Student: The target is a PqqD family protein from Micrococcus: MTSAELWTVSPTCAWVEIPQDNDVVVMSFADHQPLTLSPVGALIWSVLVEDRTSDESMLDPPLTPLSTGQIITEVAARVCEQPETVSDGVTAFLEQLERAGILSRSAPE

The starting binder is a nanobody: QVQLQESGGGLVQPGGSLRLSCAASGTIFVDYDAGWYRQAPGKERELVASINFFGSTNYAESVEGRFTISRDNVKNTLYLQMNSLKPEDTAMYYCRDEYRNSWGQGTQVTVSS

Predicted structure:
Amino acid sequence: MTSAELWTVSPTCAWVEIPQDNDVVVMSFADHQPLTLSPVGALIWSVLVEDRTSDESMLDPPLTPLSTGQIITEVAARVCEQPETVSDGVTAFLEQLERAGILSRSAPE
Amino acid sequence: QVQLQESGGGLVQPGGSLRLSCAASGTIFVDYDAGWYRQAPGKERELVASINFFGSTNYAESVEGRFTISRDNVKNTLYLQMNSLKPEDTAMYYCRDEYRNSWGQGTQVTVSS
């Protein structure tokens, strides 16, 4: 029985934050075309890449894979909306990044 | 780096319908607010309709009930469905990325008998 799939950031992907605009620019090394995320996209991205360890001495902590439901719940909380209000937009965003090779899905372990 | 391209304008008789399209590249419509504006000859550019990330819409009073803004996240395209068109709807219609203040080149809508 398969439950929810987990989203992970591709290891061949890099990103940079643009402080003046709250944008994030993301690029897969394989794709060569940068994608600029607007504020809502950047907010979703921050959920995906947030350091969830409390050990501040860890210099490159591994990213925690998240289910679609976990991402929706966290985004909804951050924008002060109900999960069903953001669900379609968050899901479409994740799928577009998957098509771009920036995210991948895997079955839960 | 955002590029917007409108299409779907044309000549239509009063009471007719048109659907405008705005294709985006370099970004994703799903993650920002977007809108349709219009500018008639000799007039200021005015907001017609807008849609935010959550799907909430806003319309100018002059078009409410007749126009519908929507987006297709798979095609990365913003739409304006215009029904019950009137001569006063004649204008150049522009799509806008509200976050970056980016505009398309516009598409002409002419409502005339």
């Amino acid at each position: 029985m398969t439950s929810a799939e987990l989203w992970t950031v591709s290891p061949t992907c890099a990103w940079v934050e643009i402080p003046q605009d709250n944008d994030v620019v993301v690029m897969s090394f394989a794709d060569h075309q940068p994608l600029t995320l607007s504020p809502v996209g950047a907010l979703i991205w921050s959920v995906l890449v947030e350091d969830r360890t409390s050990d501040e001495s860890m210099l490159d902590p591994p990213l925690t894979p998240l289910s679609t439901g976990q991402i929706i719940t966290e985004v909804a909380a951050r924008v002060c909306e109900q999960p069903e209000t953001v669900s379609d937009g968050v899901t479409a965003f994740l799928e577009q990044l998957e098509r771009a090779g920036i995210l991948s899905r895997s079955a839960p372990e | 780096q955002v590029q917007l391209q409108e299409s779907g304008g044309g000549l239509v008789q009063p009471g007719g319908s048109l659907r405008l399209s705005c294709a985006a590249s370099g970004t994703i419509f799903v993650d920002y607010d977007a809108g349709w504006y219009r500018q008639a000859p000799g007039k200021e550019r005015e907001l017609v309709a807008s849609i935010n990330f959550f799907g909430s819409t806003n319309y100018a009073e002059s078009v409410e009930g007749r126009f519908t803004i929507s987006r297709d996240n798979v095609k990365n395209t913003l739409y304006l469905q215009m029904n019950s068109l009137k001569p006063e709807d004649t204008a150049m219609y522009y799509c806008r990325d509200e976050y970056r203040n980016s505009w398309g080149q516009g598409t002409q809508v002419t409502v005339s008998s």

Where do they meet?

Tutor: Numbering runs sequentially along each chain, without an antibody scheme. The binder's CDR1 lies along the target's Leu35–Leu37 strand, reaching Ser38 and helix residue Phe93. In CDR2, binder Phe53 and Phe54 cover a helical surface around target Val40 and Val86. In CDR3, binder Tyr99 and Arg100 meet an acidic patch, target Asp21 and Asp23. Every structure and binding outcome here is computed rather than measured.

Student: Should Phe54→Gln go into affinity maturation?

Tutor: No, it is predicted to undermine binding. Binder Phe54 rests against target Glu81, Thr85 and Val86, and the glutamine variant has no reliable pose. A polar amide probably replaces that ring's packing poorly. The starting design remains our baseline.

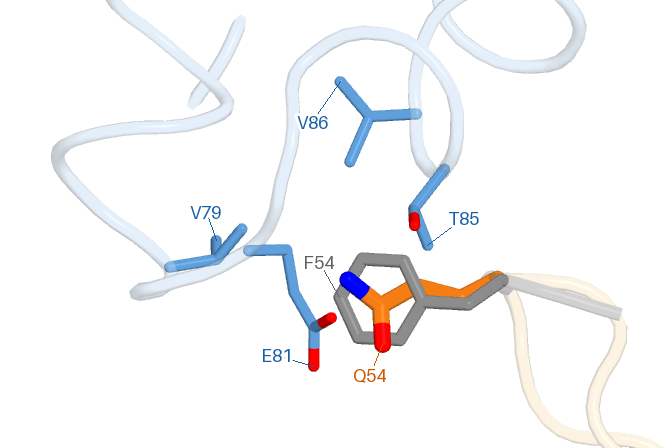
Phe54→Gln is overlaid on the earlier pose near target Glu81, Thr85 and Val86, with the old side chain gray, the new one orange and target residues blue. Throughout, dashed lines are the polar contacts of just the one model drawn; only those that persist from model to model count as bonds in the text.

Student: Would you expect Thr27→Ile to destabilise the complex?

Tutor: No, I would expect a more stable complex. Binder Thr27 hydrogen-bonds to the backbone of target Thr36, whereas isoleucine only grazes that residue and Leu35. The gain may come from nearby adjustments: binder Tyr32 now bonds to that backbone and binder Val30 meets target Ala92, although binder Ile28 leaves target Phe93. Ile27 joins the baseline.

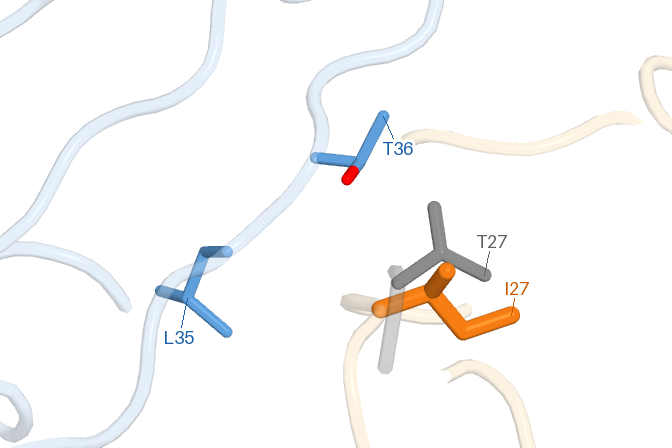
Thr27→Ile is shown beside target Leu35 and Thr36.

Student: How does Asp31→Arg + Ala34→Gly + Asn52→Asp bind compared with that baseline?

Tutor: Far more weakly, by prediction, so it is dropped. Binder Asp31 hydrogen-bonds to target Ser38 and the Gly41 backbone, while binder positions 34 and 52 make no steady contact. The variant cannot be placed confidently. A long, positive arginine may fit badly where aspartate sits, but the three effects are not separated.

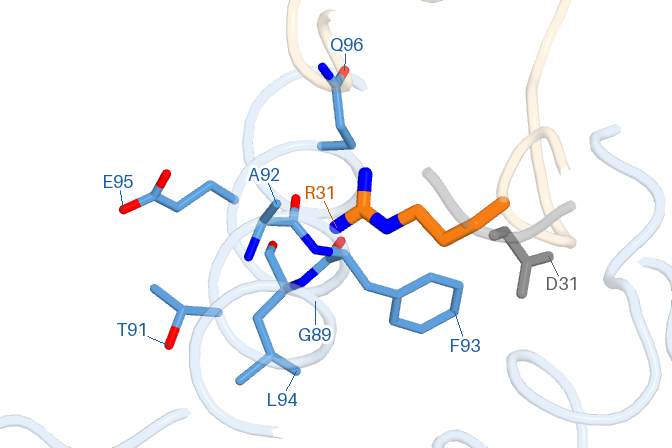
Asp31→Arg is overlaid on the earlier pose near target Gly89, Phe93 and Gln96.

Student: Is Asp31→Asn + Tyr99→Met + Arg100→Thr worth taking forward?

Tutor: No, predicted binding falls sharply. In the baseline, binder Tyr99 hydrogen-bonds to target Asp21 and Asp23, and binder Arg100 forms a salt bridge with the latter. The variant, which has no dependable pose, lacks that hydroxyl and positive charge, as well as Asp31's negative charge. Any of these losses could matter.

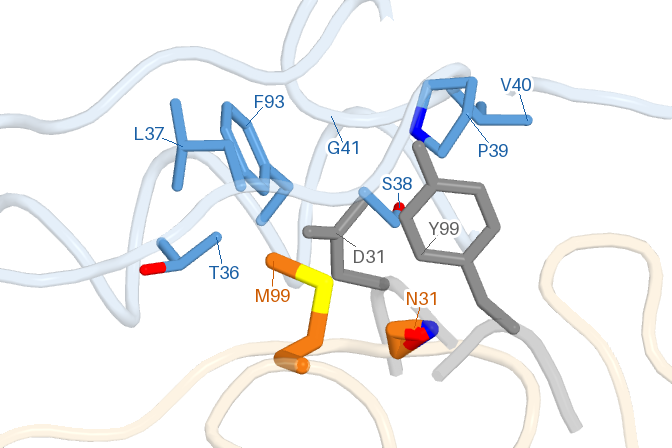
Asp31→Asn + Tyr99→Met is shown with target Ser38, Pro39, Gly41 and Phe93.

Student: Would Ala34→Gly + Ser56→Lys + Arg100→Lys destabilise the complex?

Tutor: No, the modelled complex is stabilised. Binder Lys100 forms salt bridges with both target Asp21 and Asp23, where arginine reaches only Asp23. Binder positions 34 and 56 have no steady contact before or after. Elsewhere, binder Asp31 trades some bonding to target Ser38 for the Val40 backbone, and binder Tyr99 loses its bond to target Asp23. The broader charge pairing may help, though no mutation is isolated. All three are kept.

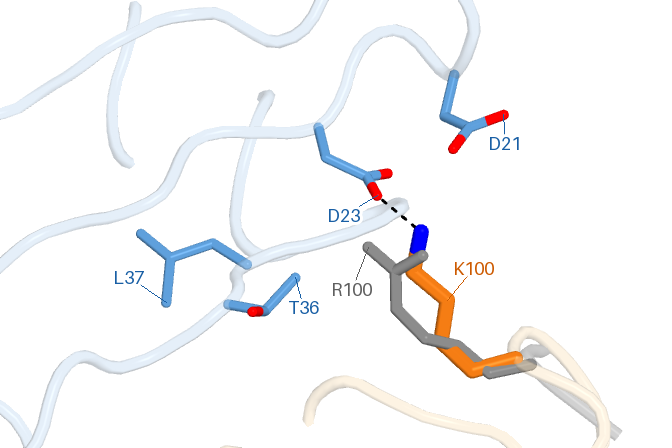
Arg100→Lys is shown with target Asp21 and Asp23.

Student: Describe how Gly26→Pro + Asp31→Pro + Tyr32→Arg + Phe53→Leu compares with the baseline.

Tutor: It is predicted to bind much more weakly. Binder Gly26 and Tyr32 bond to the target's Thr36 backbone, Asp31 bonds to the target backbone around Val40, and Phe53 nestles among target Val40, Ile44, Val86 and Val90. No convincing pose emerges afterwards. Prolines restrict the backbone and lack its amide hydrogen, so they may distort CDR1, while leucine offers less packing surface.

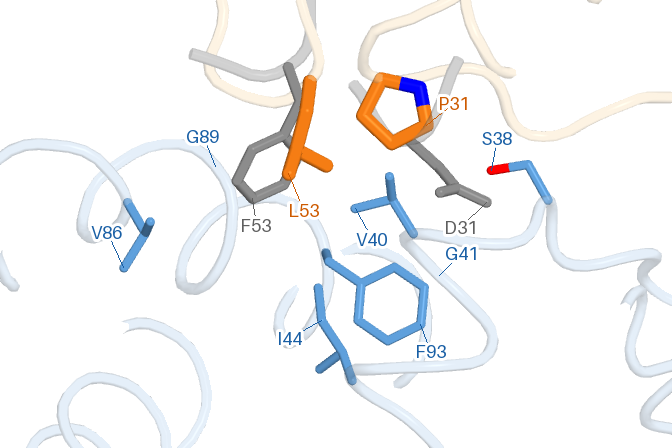
Asp31→Pro + Phe53→Leu is shown with target Ser38, Val40, Ile44 and Phe93.

Student: Should Ile27→Val + Tyr32→Arg + Phe53→Val + Phe54→Met go forward?

Tutor: No, computed binding is far worse. Binder Val27 and Arg32 keep their predecessors' contacts, but the CDR2 packing shrinks: Val53 retains only target Val40, and Met54 only target Thr85. Losing the two rings is the likeliest cause, since the replacements cover less of this largely nonpolar surface.

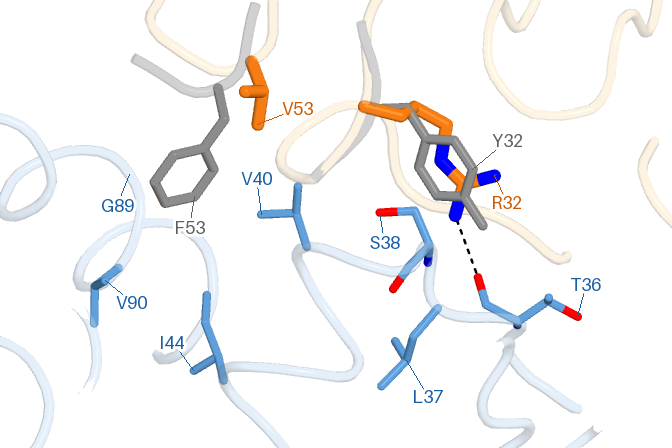
Phe53→Val + Tyr32→Arg is shown with target Thr36, Ser38, Val40 and Ile44.

Student: Would you expect Asp31→Arg alone to destabilise the complex?

Tutor: Yes, severely, according to the prediction. Binder Asp31 bonds to the backbone of target Ser38, Val40 and Gly41, at the start of a helix, where exposed amide groups typically welcome a carboxylate. Arginine reverses the charge and adds bulk, which may explain why no credible pose remains. The baseline stands.

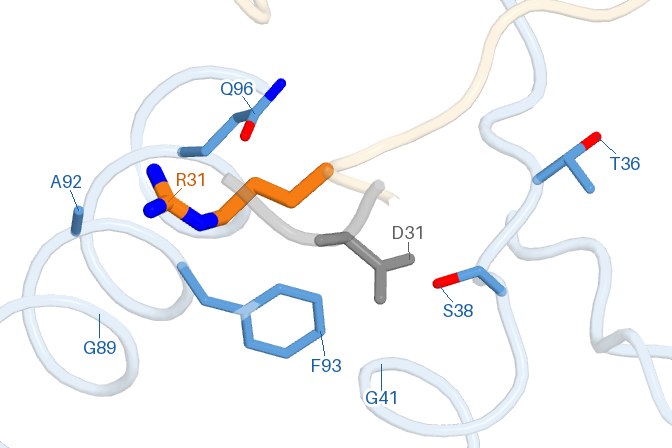
Asp31→Arg is shown with target Ser38, Gly41, Phe93 and Gln96.

Student: How does Phe29→Thr + Asp31→Gln compare?

Tutor: It is predicted to bind more tightly, and the pose shifts. Binder Gln31 gives up aspartate's backbone bonds and instead hydrogen-bonds to target Gln96 and the backbone of Gly89 and Phe93. Binder Thr29 touches target Ser38, where phenylalanine has no steady contact. The backbone pairing with target Thr36 at binder Gly26 is lost, and one forms at Ile28. Position 31 apparently needs no charge in this arrangement. The mutations share the credit, and both enter the baseline.

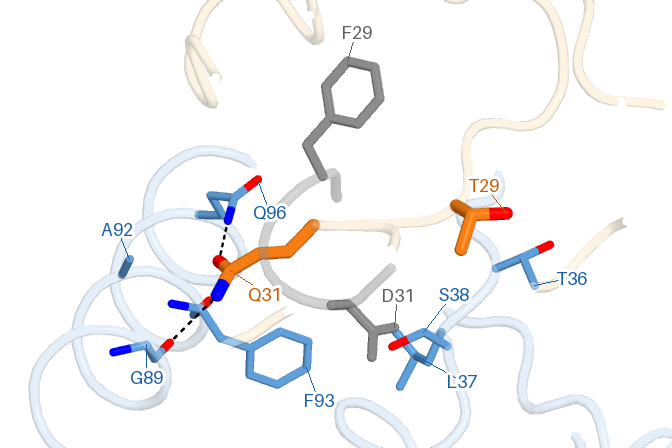
Phe29→Thr + Asp31→Gln is shown with target Ser38, Gly89, Phe93 and Gln96.

Student: Does Thr29→Ala + Phe53→Thr + Phe54→Pro belong in affinity maturation?

Tutor: No, it is expected to undermine binding badly. In the shifted baseline, binder Phe53 lies against target Val40, Gly41, Ile44 and Phe93, and binder Phe54 against target Val40 and Val86. The variant has no clear placement. Removing both rings probably strips away that hydrophobic packing, and trimming Thr29 may add to the loss.

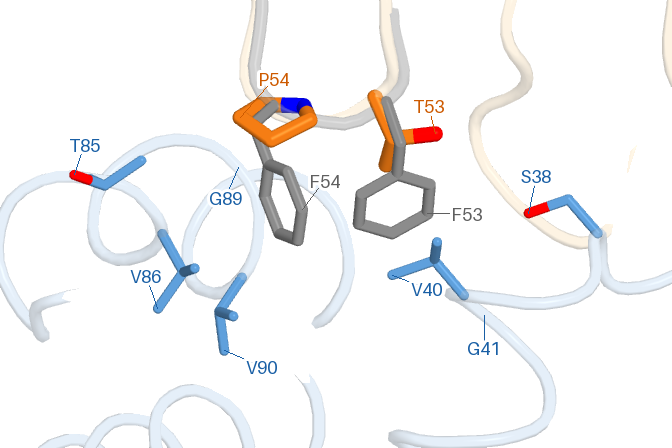
Phe53→Thr + Phe54→Pro is overlaid on the earlier pose near target Val40, Gly41 and Val86.

Student: Would Phe54→Leu make the complex less stable?

Tutor: Yes, the predicted loss is large. Leucine is still hydrophobic, yet gives no trustworthy pose. Since glutamine also fares worse here, the surface at target Val40 and Val86 seems to need phenylalanine's size or flat shape as well as its nonpolar character.

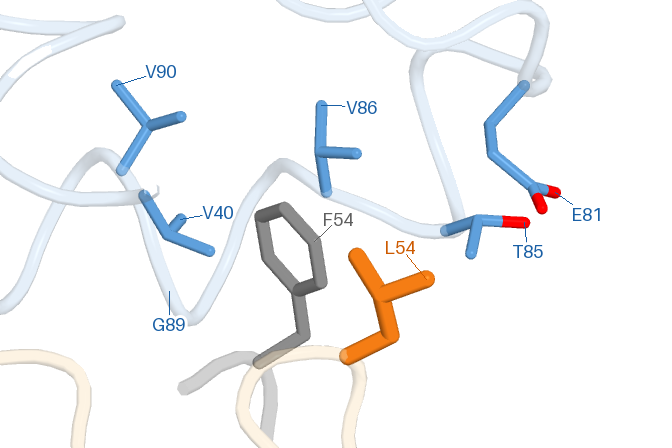
Phe54→Leu is shown with target Val40, Thr85 and Val86.

Student: Describe the binding of Thr29→Ile + Phe53→Met against the baseline.

Tutor: It is computed to be far weaker, with the pose left uncertain. Isoleucine removes a hydroxyl beside target Ser38, and methionine puts a flexible chain where a rigid ring meets target Ile44 and Phe93. Either could be responsible.

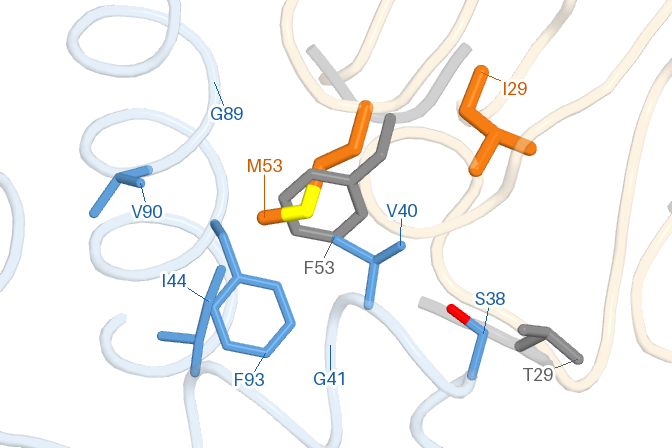
Thr29→Ile + Phe53→Met is shown with target Ser38, Val40, Ile44 and Phe93.

Student: Should Ile28→Thr + Val30→Ile + Phe53→Tyr be carried forward?

Tutor: No, predicted binding drops steeply. Binder Ile28 and Val30 pair with the backbone of target Thr36, and Val30 also fits among target Leu35, Leu37, Phe93 and Gln96. Extra bulk there, or added polarity at binder positions 28 and 53, could spoil the fit, but there is no reliable pose to tell which.

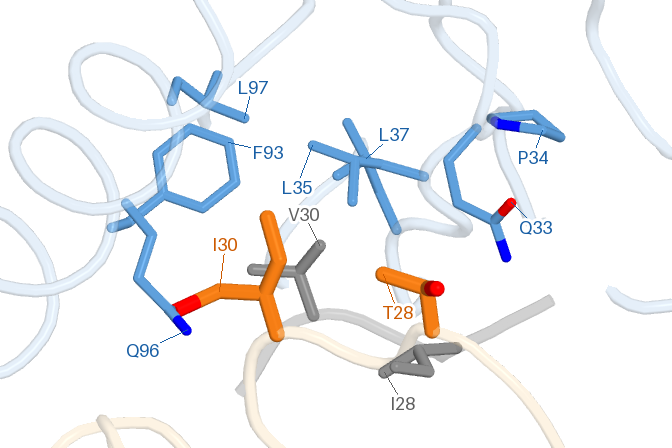
Ile28→Thr + Val30→Ile is shown with target Leu35, Leu37, Phe93 and Gln96.

Student: Would Ile27→Thr + Thr29→Ser + Gln31→Asn + Lys100→Arg destabilise the complex?

Tutor: Yes, it is predicted to be much less stable. The variant's contacts are unresolved, but asparagine may be too short to span target Gly89, Phe93 and Gln96 as glutamine does. The other mutations alter side chains touching target Pro34, Ser38 and Asp23, so the cause remains open.

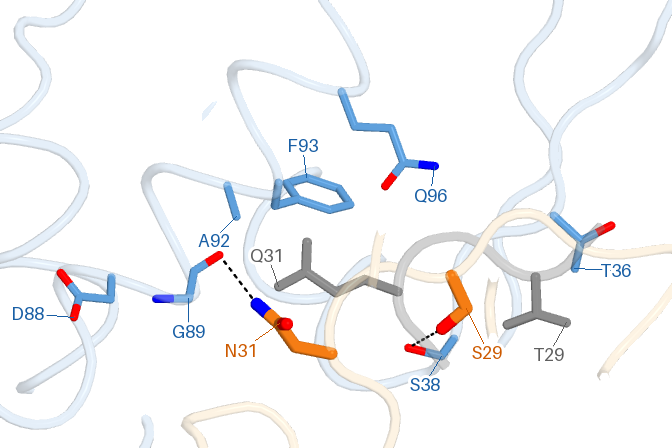
Thr29→Ser + Gln31→Asn is shown with target Ser38, Gly89, Phe93 and Gln96.

Student: How does Ile27→Met + Thr29→Lys + Thr57→Lys + Tyr99→His bind by comparison?

Tutor: More tightly, by prediction, so it becomes the baseline. Binder Met27 keeps the contact with target Pro34, while Lys29 leaves target Ser38 and only brushes Thr36. Binder position 57 still has no steady contact, and His99 keeps target Pro39 but loses Asp23 and Ser38. Those changes do not explain the gain. It may be indirect, as binder Ile28 now meets target Gln33 and Leu35, and the backbone of framework Asn73 bonds to target Arg99.

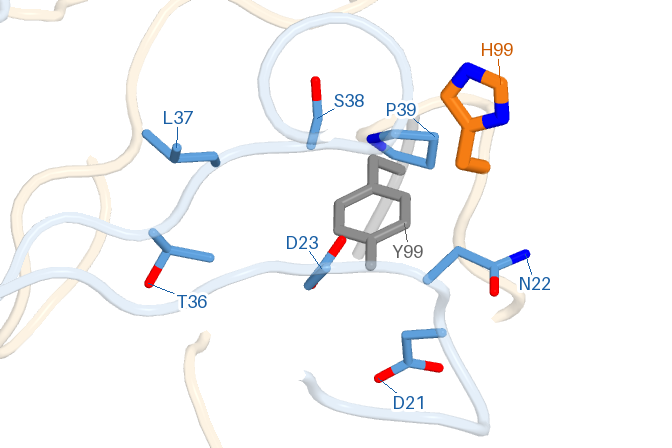
Tyr99→His is shown with target Asp23, Ser38 and Pro39.

Student: Should Phe53→Tyr alone go into affinity maturation?

Tutor: No, it greatly weakens predicted binding. Tyrosine touches the same target residues, Val40, Gly41, Ile44 and Phe93, but binder Gln31 loses its hold on target Phe93, and binder Val30 leaves target Gln96. The added hydroxyl is probably costly in this nonpolar pocket and may disturb CDR1 nearby.

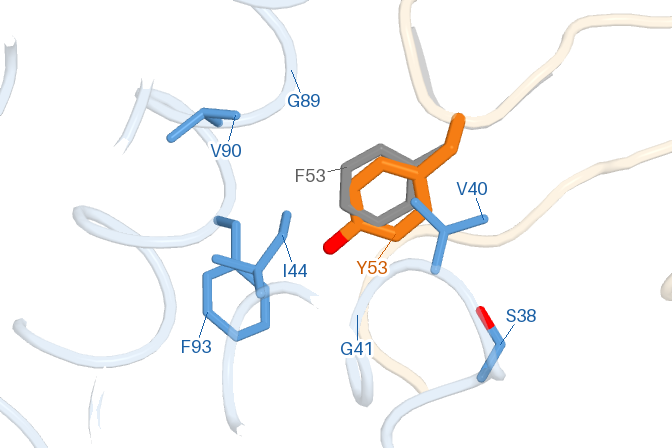
Phe53→Tyr is shown with target Val40, Gly41, Ile44 and Phe93.

Student: Which design is best overall?

Tutor: The one carrying Thr27→Met + Phe29→Lys + Asp31→Gln + Ala34→Gly + Ser56→Lys + Thr57→Lys + Tyr99→His + Arg100→Lys. It is predicted to bind far better than the start, with a confidently modelled interface. Its sequence is: QVQLQESGGGLVQPGGSLRLSCAASGMIKVQYDGGWYRQAPGKERELVASINFFGKKNYAESVEGRFTISRDNVKNTLYLQMNSLKPEDTAMYYCRDEHKNSWGQGTQVTVSS

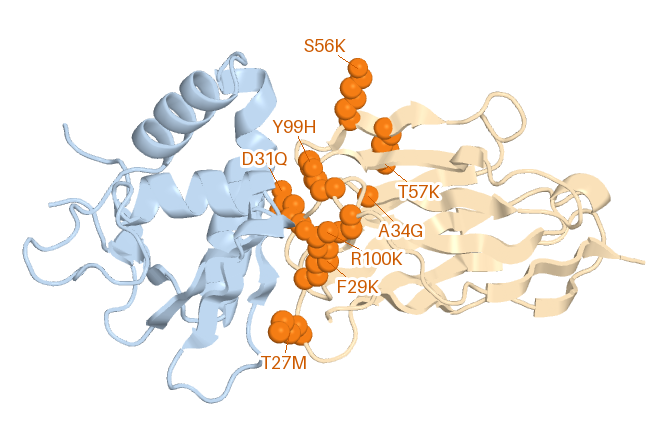
The final complex shows the target in pale blue and the binder in pale orange, with side chains that differ from the start as orange spheres.

Student: What does this target want from a binder?

Tutor: The predictions favor phenylalanines at binder positions 53 and 54, covering the hydrophobic surface around target Val40, Ile44 and Val86. They favor a CDR1 that pairs its backbone with target Thr36 through Ile28 and Val30, whose nonpolar side chains lie on target Leu35. Binder position 31 seems to need a hydrogen-bonding side chain of suitable reach, glutamine in the final pose. A positive residue at 100, here lysine, complements target Asp23, while binder positions 27, 29 and 99 allow more variety.

The predictions argue against arginine at 31, tyrosine at 53, and leucine or glutamine at 54. Prolines in CDR1 and smaller side chains at 53 also look unfavorable, though they appear only alongside other mutations.